# A nanobody against a Bacillaceae antibiotic biosynthesis monooxygenase

The target, antibiotic biosynthesis monooxygenase: MFINQANFEGDKFNEDKIIEKIKNTIDQTKDVQGLLALECWKKKRNELVEYVLVTKWTTKKEFITWLSREEHVNEHKEMNKQEKQGISENRIFKKTIFQYEGVEVTEL

The starting nanobody, numbered sequentially: QVQLVESGGGSVQAGGSLRLSCAASGYLDDLGSVAWFRQAPGKGDERVAVILIEDSDTNYADSVKGRFTISQDNAKNTVYLQMNSLKPEDTALYYCASIDLSYDDPDDYNWGQGTQVTVSS

Modelled complex:
Amino acid sequence: MFINQANFEGDKFNEDKIIEKIKNTIDQTKDVQGLLALECWKKKRNELVEYVLVTKWTTKKEFITWLSREEHVNEHKEMNKQEKQGISENRIFKKTIFQYEGVEVTEL
Amino acid sequence: QVQLVESGGGSVQAGGSLRLSCAASGYLDDLGSVAWFRQAPGKGDERVAVILIEDSDTNYADSVKGRFTISQDNAKNTVYLQMNSLKPEDTALYYCASIDLSYDDPDDYNWGQGTQVTVSS
């Protein structure tokens, strides 16, 4: 089992934009092969909010296949072009990614 | 973040062959996948081939199946696109893109600048 954890941290004022990003990501996972489970966690800290999107996959290959889908790559191409042309917006959140191998507790 | 540099483009007559190279500035083993895209004049981007680096599994667009072959050479940190039986409709800017799993945001794709392929009838 392969696990991808995406952490989104930002100012509480931008919480709705963070939620919108996560909802769009969840919509792009519909009917994807190898997706076993999907969880979203929230934490508040002072003036910050943190959302954590966890996706669980049968294999790393199926996750990489989903991540490598043609429409996703094309979206990032356009975003990176705008950033390089100086059409830069301050990011509304900081994104941090962690990846794990699933371990059955009963096998420890 | 890894940088990608394409090479091997050029002009060829229909029925000819070319081999494109996508050289990575780092280790291929740090990448999840490498894909070849093309952009023909007045058209959107098309992904022609993708290779998953860990097991070398490949997928092709229907328009190039049986004619194009994607491959990897981990010793040279390079991904190739062998293009055979070229047609005028294969004329495009060809570029590679990768997912860099060693980078903080693997959603942030690395892009090459591309290499031009021109196929004359």
């Amino acid at each position: 089992m392969f696990i991808n954890q995406a952490n989104f941290e930002g100012d509480k004022f931008n919480e709705d934009k963070i939620i919108e990003k996560i909802k769009n990501t969840i919509d792009q996972t519909k009917d994807v092969q190898g997706l076993l489970a999907l969880e979203c966690w929230k934490k508040k800290r002072n003036e910050l909010v943190e959302y954590v999107l966890v996706t669980k996959w049968t294999t790393k290959k199926e996750f990489i296949t989903w991540l490598s889908r043609e429409e996703h790559v094309n979206e990032h191409k356009e975003m990176n072009k705008q950033e390089k042309q100086g059409i830069s917006e301050n990011r509304i959140f900081k994104k941090t990614i962690f990846q794990y191998e699933g371990v059955e507790v009963t096998e420890l | 973040q890894v940088q990608l540099v394409e090479s091997g483009g050029g002009s060829v007559q229909a029925g000819g062959s070319l081999r494109l190279s996508c050289a990575a500035s780092g280790y291929l083993d740090d990448l999840g996948s490498v894909a070849w895209f093309r952009q023909a004049p007045g058209k959107g981007d098309e992904r022609v081939a993708v290779i998953l680096i860990e097991d070398s599994d490949t997928n092709y667009a229907d328009s190039v199946k049986g004619r194009f072959t994607i491959s990897q050479d981990n010793a040279k940190n390079t991904v190739y696109l062998q293009m055979n039986s070229l047609k005028p409709e294969d004329t495009a800017l060809y570029y590679c893109a990768s997912i860099d799993l060693s980078y903080d945001d693997p959603d942030d794709y690395n892009w090459g600048q591309g290499t031009q392929v021109t196929v004359s009838s």

Every structure and effect on binding here is a computed estimate, not a measurement.

## The binder's loops and the target's helices

Consider Gly32Leu/Ser33Asp/Pro106Ala: relative to the starting template, predicted affinity fell. In the template, CDR1's Gly32 grazed target Ile64, Ser33 hydrogen-bonded to target Ser68, and CDR3's Pro106 rested on target Ile97. The mutant could not be placed reliably, and no single substitution could be blamed.

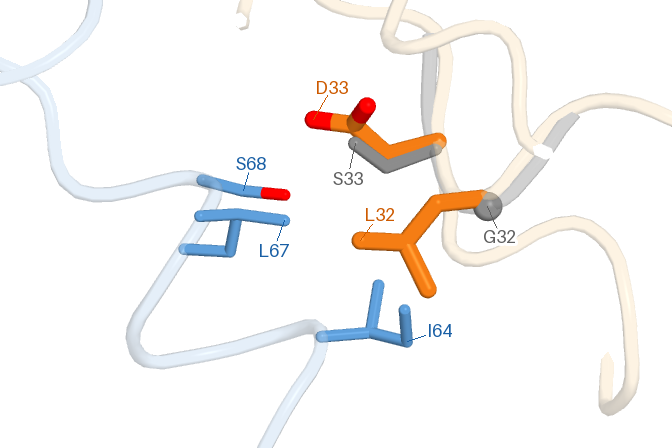
Gly32Leu/Ser33Asp laid onto the template's pose near target Ile64, Leu67 and Ser68, with old side chains gray, new ones orange and target residues blue. These views use one predicted model apiece and draw its polar contacts as dashes; the description keeps to bonds found in a majority of the models.

Where Ile99Val/Asp107Val/Tyr109Ile was made in CDR3, predicted affinity was roughly preserved. Val99 still met target Leu67 and Ser68, and Ile109 still covered target His72, Val73 and His76. The tyrosine's hydrogen bonds vanished, as did Asp107's contacts, including a salt bridge to target Lys95. Retained nonpolar contact may have sufficed, but the template stayed unchanged.

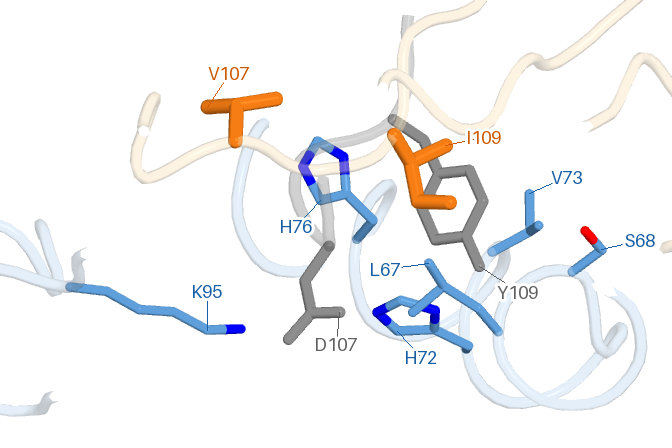
Tyr109Ile/Asp107Val with target His72, Val73, His76 and Lys95.

For Gly32Arg, the computed direction of binding was downward. The mutant had no dependable pose. Glycine lacks a side chain, so a long, charged replacement probably fitted poorly beside target Ile64.

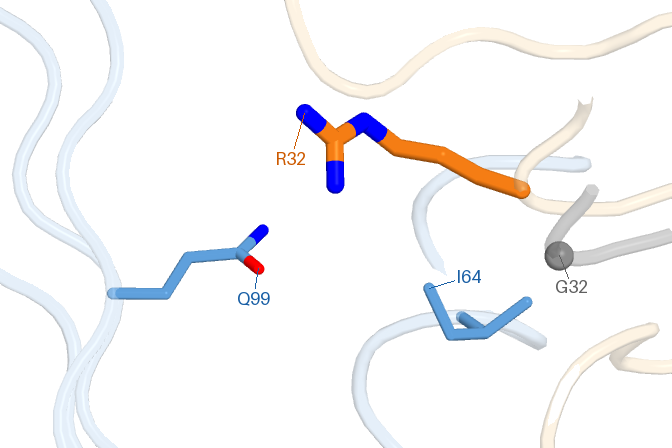
Gly32Arg with target Ile64 and Gln99.

According to the prediction, Gly32Leu/Leu52Tyr/Tyr109Leu made the binder worse at holding the target. It added bulk at position 32, enlarged the CDR2 residue touching target Lys61, and removed the hydroxyl that had bonded to target Leu67's backbone. With the pose uncertain, these effects could not be separated.

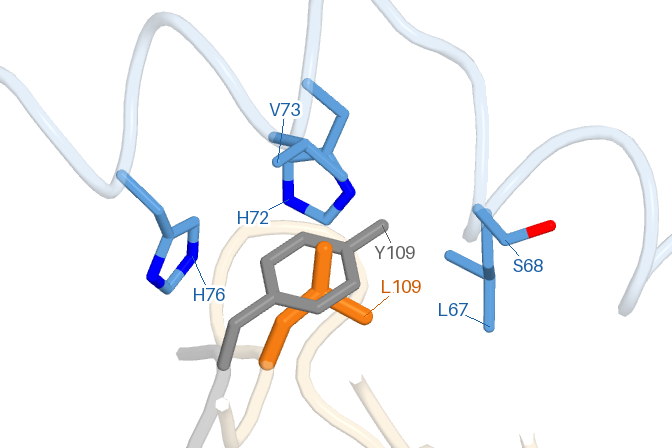
Tyr109Leu with target Leu67, His72, Val73 and His76.

When the binder underwent Ser56Gly/Asp57Ser/Ile99Lys, the complex was predicted to form less readily, and no trustworthy pose emerged. Ser56 had made no lasting contact, but Asp57 had formed a salt bridge with target Lys61, and Ile99 had lain against target Leu67 and Ser68. Losing the bridge or putting charge beside a leucine could each have hurt.

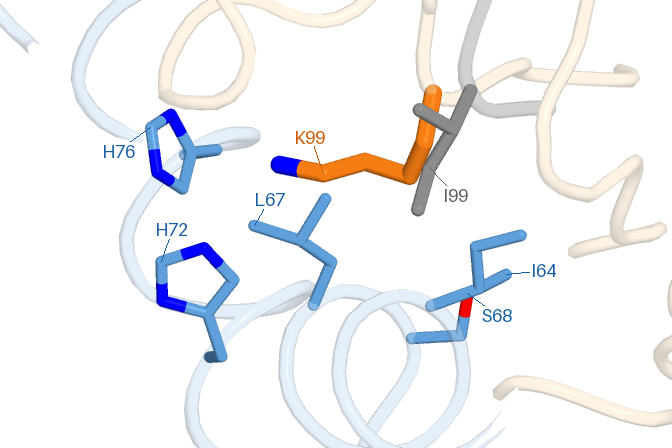
Ile99Lys with target Ile64, Leu67 and Ser68.

Asp108Arg, in CDR3, lowered predicted affinity. The aspartate had hydrogen-bonded to target Asn80, and the much longer, positive arginine presumably could not substitute, although the mutant's placement was too doubtful to tell.

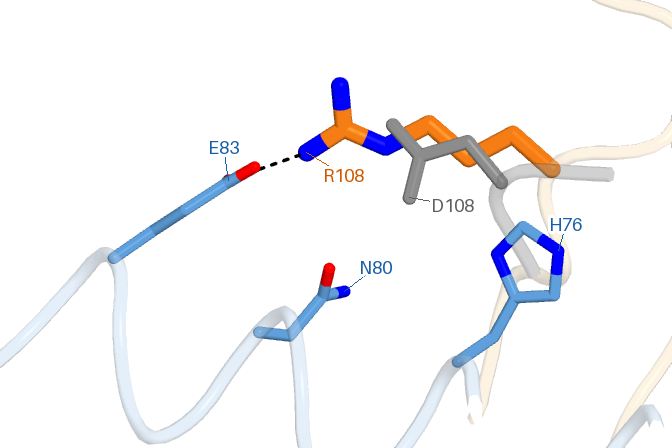
Asp108Arg with target His76, Asn80 and Glu83.

## The surface around target Ile64 and Ser68

With Ser33Phe/Leu52Tyr/Asp104Thr, modelled affinity climbed sharply, and this mutant became the template. Phe33 traded serine's hydrogen bond for contact with target Ile64, Leu67 and Ser68. Leu52 had touched only target Lys61, whereas Tyr52 also reached Ile64 and Thr65 and hydrogen-bonded to Ser68. In CDR3, Asp104 had only brushed target Ile97, but Thr104 formed a backbone-to-backbone hydrogen bond with it. The rings plausibly buried nonpolar helix surface while keeping a polar partner for Ser68, though this mutant did not isolate any substitution.

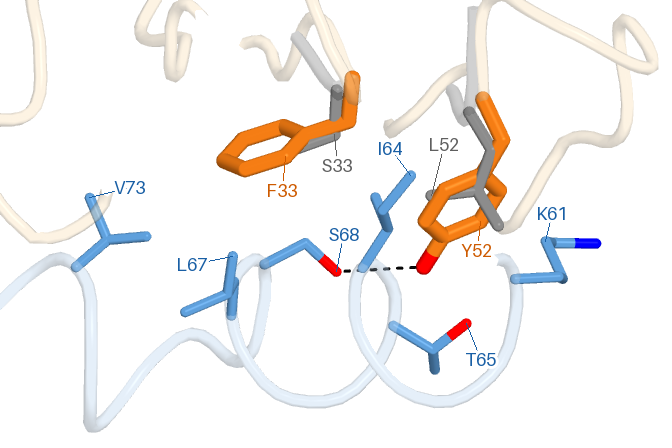
Leu52Tyr/Ser33Phe with target Lys61, Ile64, Thr65, Leu67 and Ser68.

For Gly32Tyr, predicted binding moved downward. Unlike glycine, the tyrosine lay against target Lys60, Ile64 and Leu67 and hydrogen-bonded to target Gln99. However, binder Phe33 and Leu101 lost Ile64, and binder Tyr109 lost its packing against Leu67. Bulk here seemed to displace useful neighbours, so new contacts need not mean a net gain.

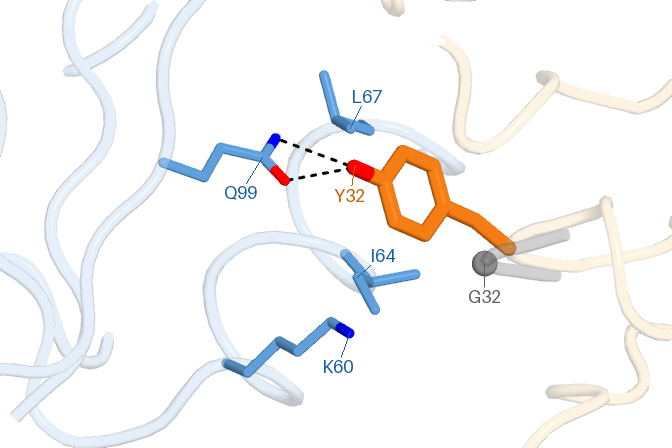
Gly32Tyr with target Lys60, Ile64, Leu67 and Gln99.

The prediction had Ile99Lys/Tyr109His holding the target less well. Lys99 still touched target Leu67. His109 kept the hydrogen bond to that residue's backbone and the contacts with target Val73 and His76, but no longer packed against Leu67. Binder residues 104 to 106 also let go of target Lys95 and Ile97, suggesting that these more polar replacements had unsettled CDR3.

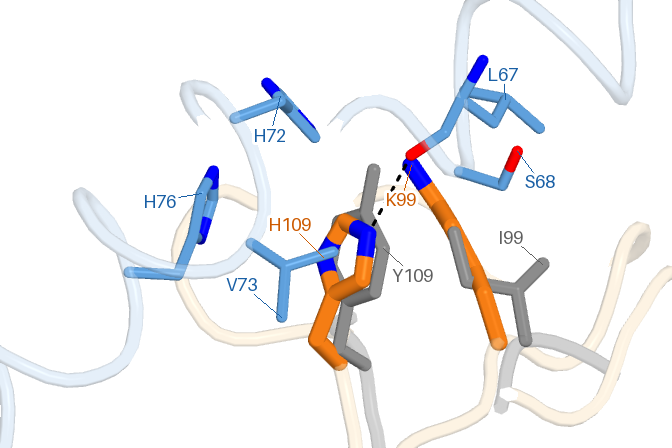
Tyr109His/Ile99Lys with target Leu67, Val73 and His76.

With Val50Pro in CDR2, the complex was expected to form far less readily, and its arrangement became uncertain. The valine had scarcely reached target Ser68, so lost contact explained little. Proline lacks a backbone NH and may have distorted the strand leading to binder Tyr52.

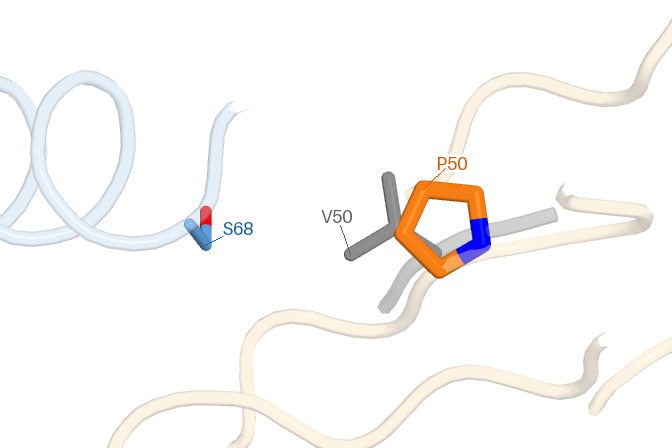
Val50Pro with target Ser68.

## CDR3, CDR1 and the target's strand

Consider Pro106Lys, which raised predicted affinity and was carried forward. Proline had rested against target Ile97, whereas lysine only skimmed it and target Lys95. Binder Asp107 gained contact with Lys95 while binder Asp105 lost its salt bridge to it. These contacts did not explain the gain; removing proline may have relaxed the loop.

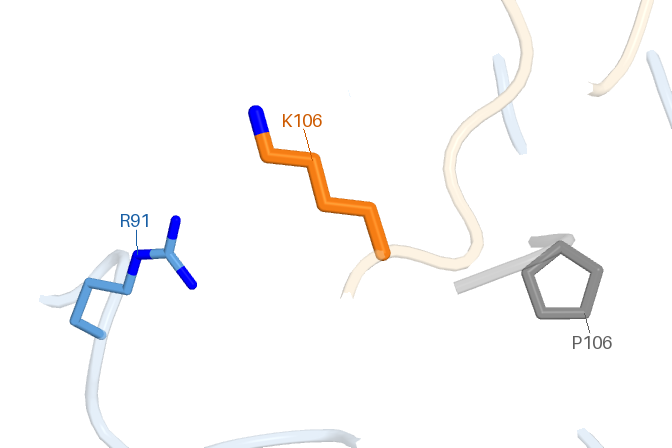
Pro106Lys with target Arg91, the old binder laid onto the new pose.

Where Phe33Leu/Leu101Phe/Asp108Asn was made, computed affinity dropped steeply and no reliable pose remained. Binder Phe33 and Leu101 had both pressed against target Ile64, so shrinking one and enlarging the other may have spoiled the fit. Asp108 now sat near the like-charged target Glu83, but any benefit from neutralizing it was hidden.

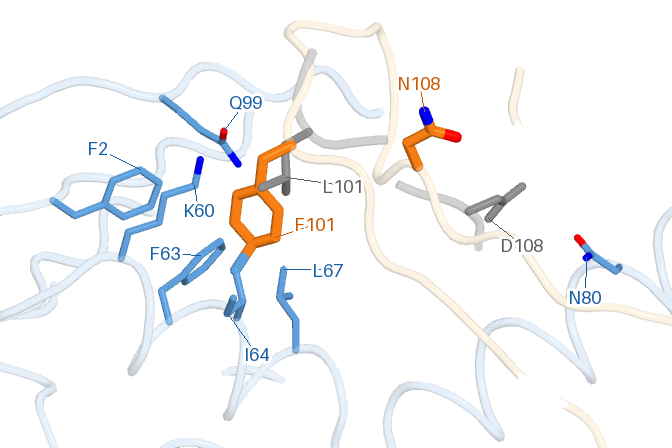
Leu101Phe/Asp108Asn with target Phe63, Ile64, Leu67, Asn80 and Gln99.

For Gly32Ala/Phe33Trp, the predicted direction was steeply downward. Ala32 settled against target Ile64. Trp33 kept phenylalanine's contacts, reached target Val73 and hydrogen-bonded to Ile64's backbone, while binder Tyr103 gained target Phe63, Leu67 and Ile97. Yet binder Leu101 left Ile64, and Thr104 lost its backbone bond to target Ile97. A bulkier CDR1 may have pushed CDR3 out of position.

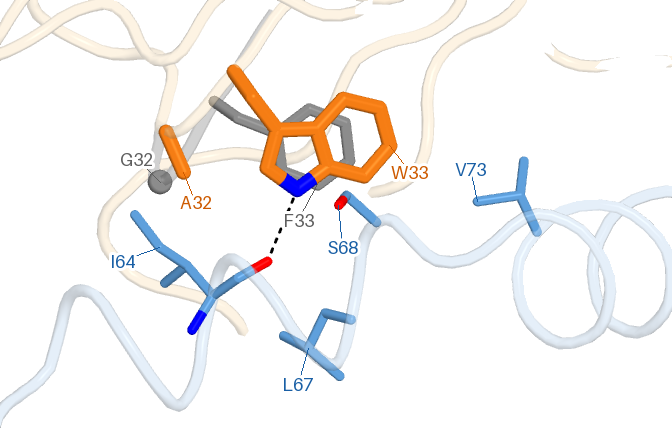
Phe33Trp/Gly32Ala with target Ile64, Leu67, Ser68 and Val73.

According to the prediction, Asp100Asn/Asp108Leu improved the binder's hold, and it became the template. Position 100 made no persistent contact before or after. Leu108 replaced a charge near target Glu83 with nonpolar contact to target Ile97. Binder Ile99 gained target Ile64 and Thr104 gained target Phe98, although Asp107 lost target Lys95. Less repulsion and better packing offered a plausible explanation, but neither substitution was tested alone.

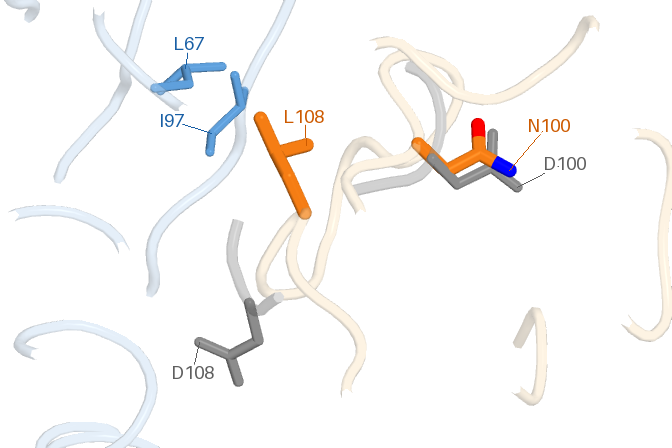
Asp108Leu/Asp100Asn with target Leu67 and Ile97, the old binder laid onto the new pose.

## The helical face from target Lys61 to Val73

When the binder underwent Phe33Ser/Tyr52Leu, the modelled complex formed far less readily. Both positions returned to their starting residues and contacts: Ser33 hydrogen-bonded to target Ser68, and Leu52 touched only target Lys61. Their coverage of target Ile64, Thr65 and Leu67 disappeared. Because binder Thr104 remained, this reversal showed that the aromatic pair mattered, without dividing the credit between the rings.

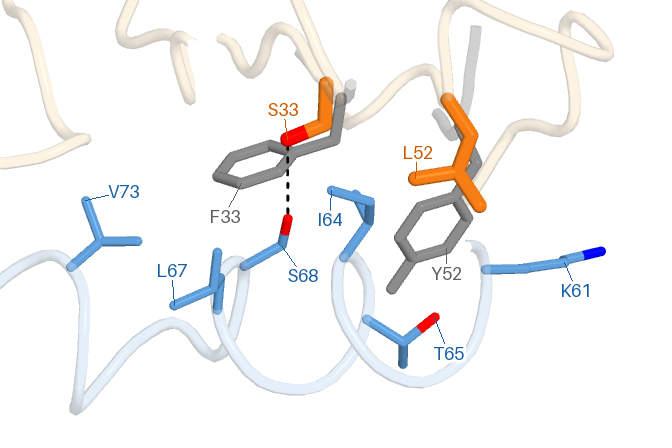
Tyr52Leu/Phe33Ser with target Lys61, Ile64, Thr65, Leu67 and Ser68.

Phe33Tyr/Tyr52Asp/Asp55Tyr greatly lowered predicted affinity and left the pose unresolved. It added a hydroxyl to the ring beside target Ile64 and Leu67, swapped Tyr52's broad contact for a small charged group, and removed Asp55's salt bridge to target Lys61. Any of these could have contributed.

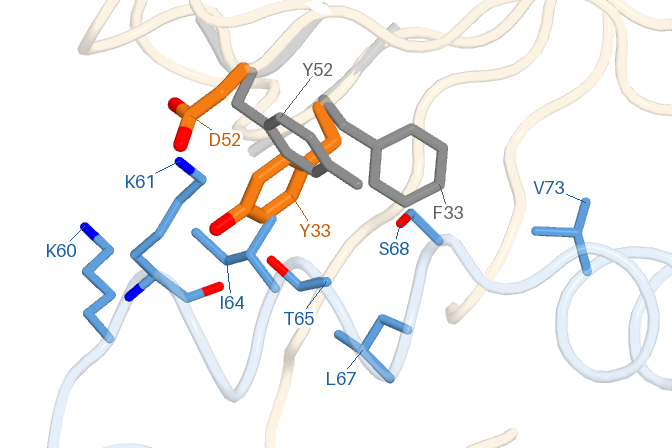
Phe33Tyr/Tyr52Asp laid onto the template's pose near target Lys61, Ile64, Leu67 and Ser68.

With Ala97Leu at the base of CDR3, expected affinity fell sharply. Leucine made fuller contact with target Val73 than alanine had, and binder Asp105 and Tyr109 gained target Lys95 and His72, respectively. However, binder Tyr52 lost packing against target Ser68, Ile99 left target Ile64, and Thr104's backbone bond to target Ile97 broke. The larger side chain probably acted as a wedge.

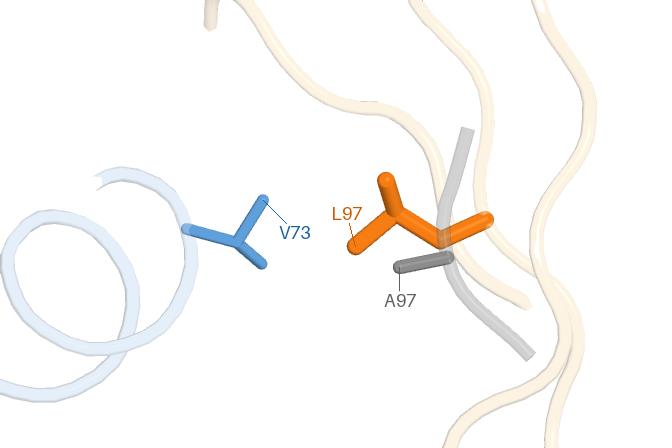
Ala97Leu with target Val73.

## What the target wants from a binder

The best design carried Ser33Phe/Leu52Tyr/Asp100Asn/Asp104Thr/Pro106Lys/Asp108Leu. It had a confidently modelled interface and was predicted to bind far better than the start.

Its sequence: QVQLVESGGGSVQAGGSLRLSCAASGYLDDLGFVAWFRQAPGKGDERVAVIYIEDSDTNYADSVKGRFTISQDNAKNTVYLQMNSLKPEDTALYYCASINLSYTDKDLYNWGQGTQVTVSS

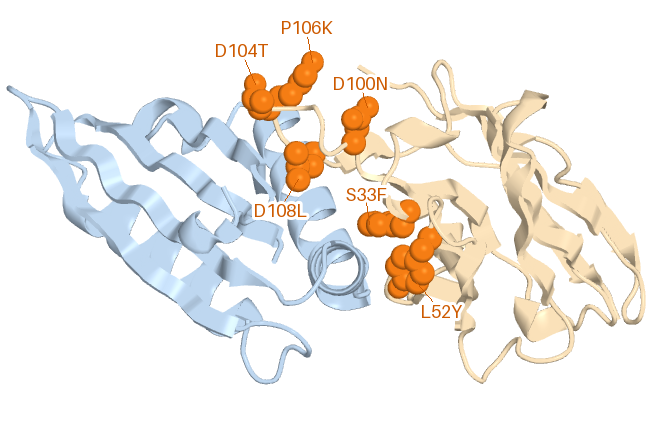
The final complex, with the target pale blue, the binder pale orange and side chains that differ from the start as orange spheres.

The predictions favored aromatic cover for the target's helical surface from Lys61 to Ser68, supplied by binder Phe33 and Tyr52, with the tyrosine also hydrogen-bonding to Ser68. Nonpolar binder residues at 99 and 101 completed the patch around target Ile64, and Tyr109 spanned target Leu67, Val73 and His76. Along the target's strand, the favored design offered Thr104's backbone and Leu108's side chain to Ile97, with lysine preferred to proline at binder position 106.

Binder Asp55 and Asp57 paired with target Lys61, though neither was tested alone. Framework residues Phe37, Asp45, Arg47, Tyr95 and Trp111 held the target from Ser68 to Asn80 and were never varied.

The predictions argued for keeping binder Gly32 and Ala97 small, and against proline at 50 or arginine at 108. Lysine at 99 and alternatives to phenylalanine at 33 fared poorly too, though only in combinations. Added bulk was disfavored wherever its new contacts came at the cost of Leu101's hold on target Ile64 or Thr104's bond to the target's strand.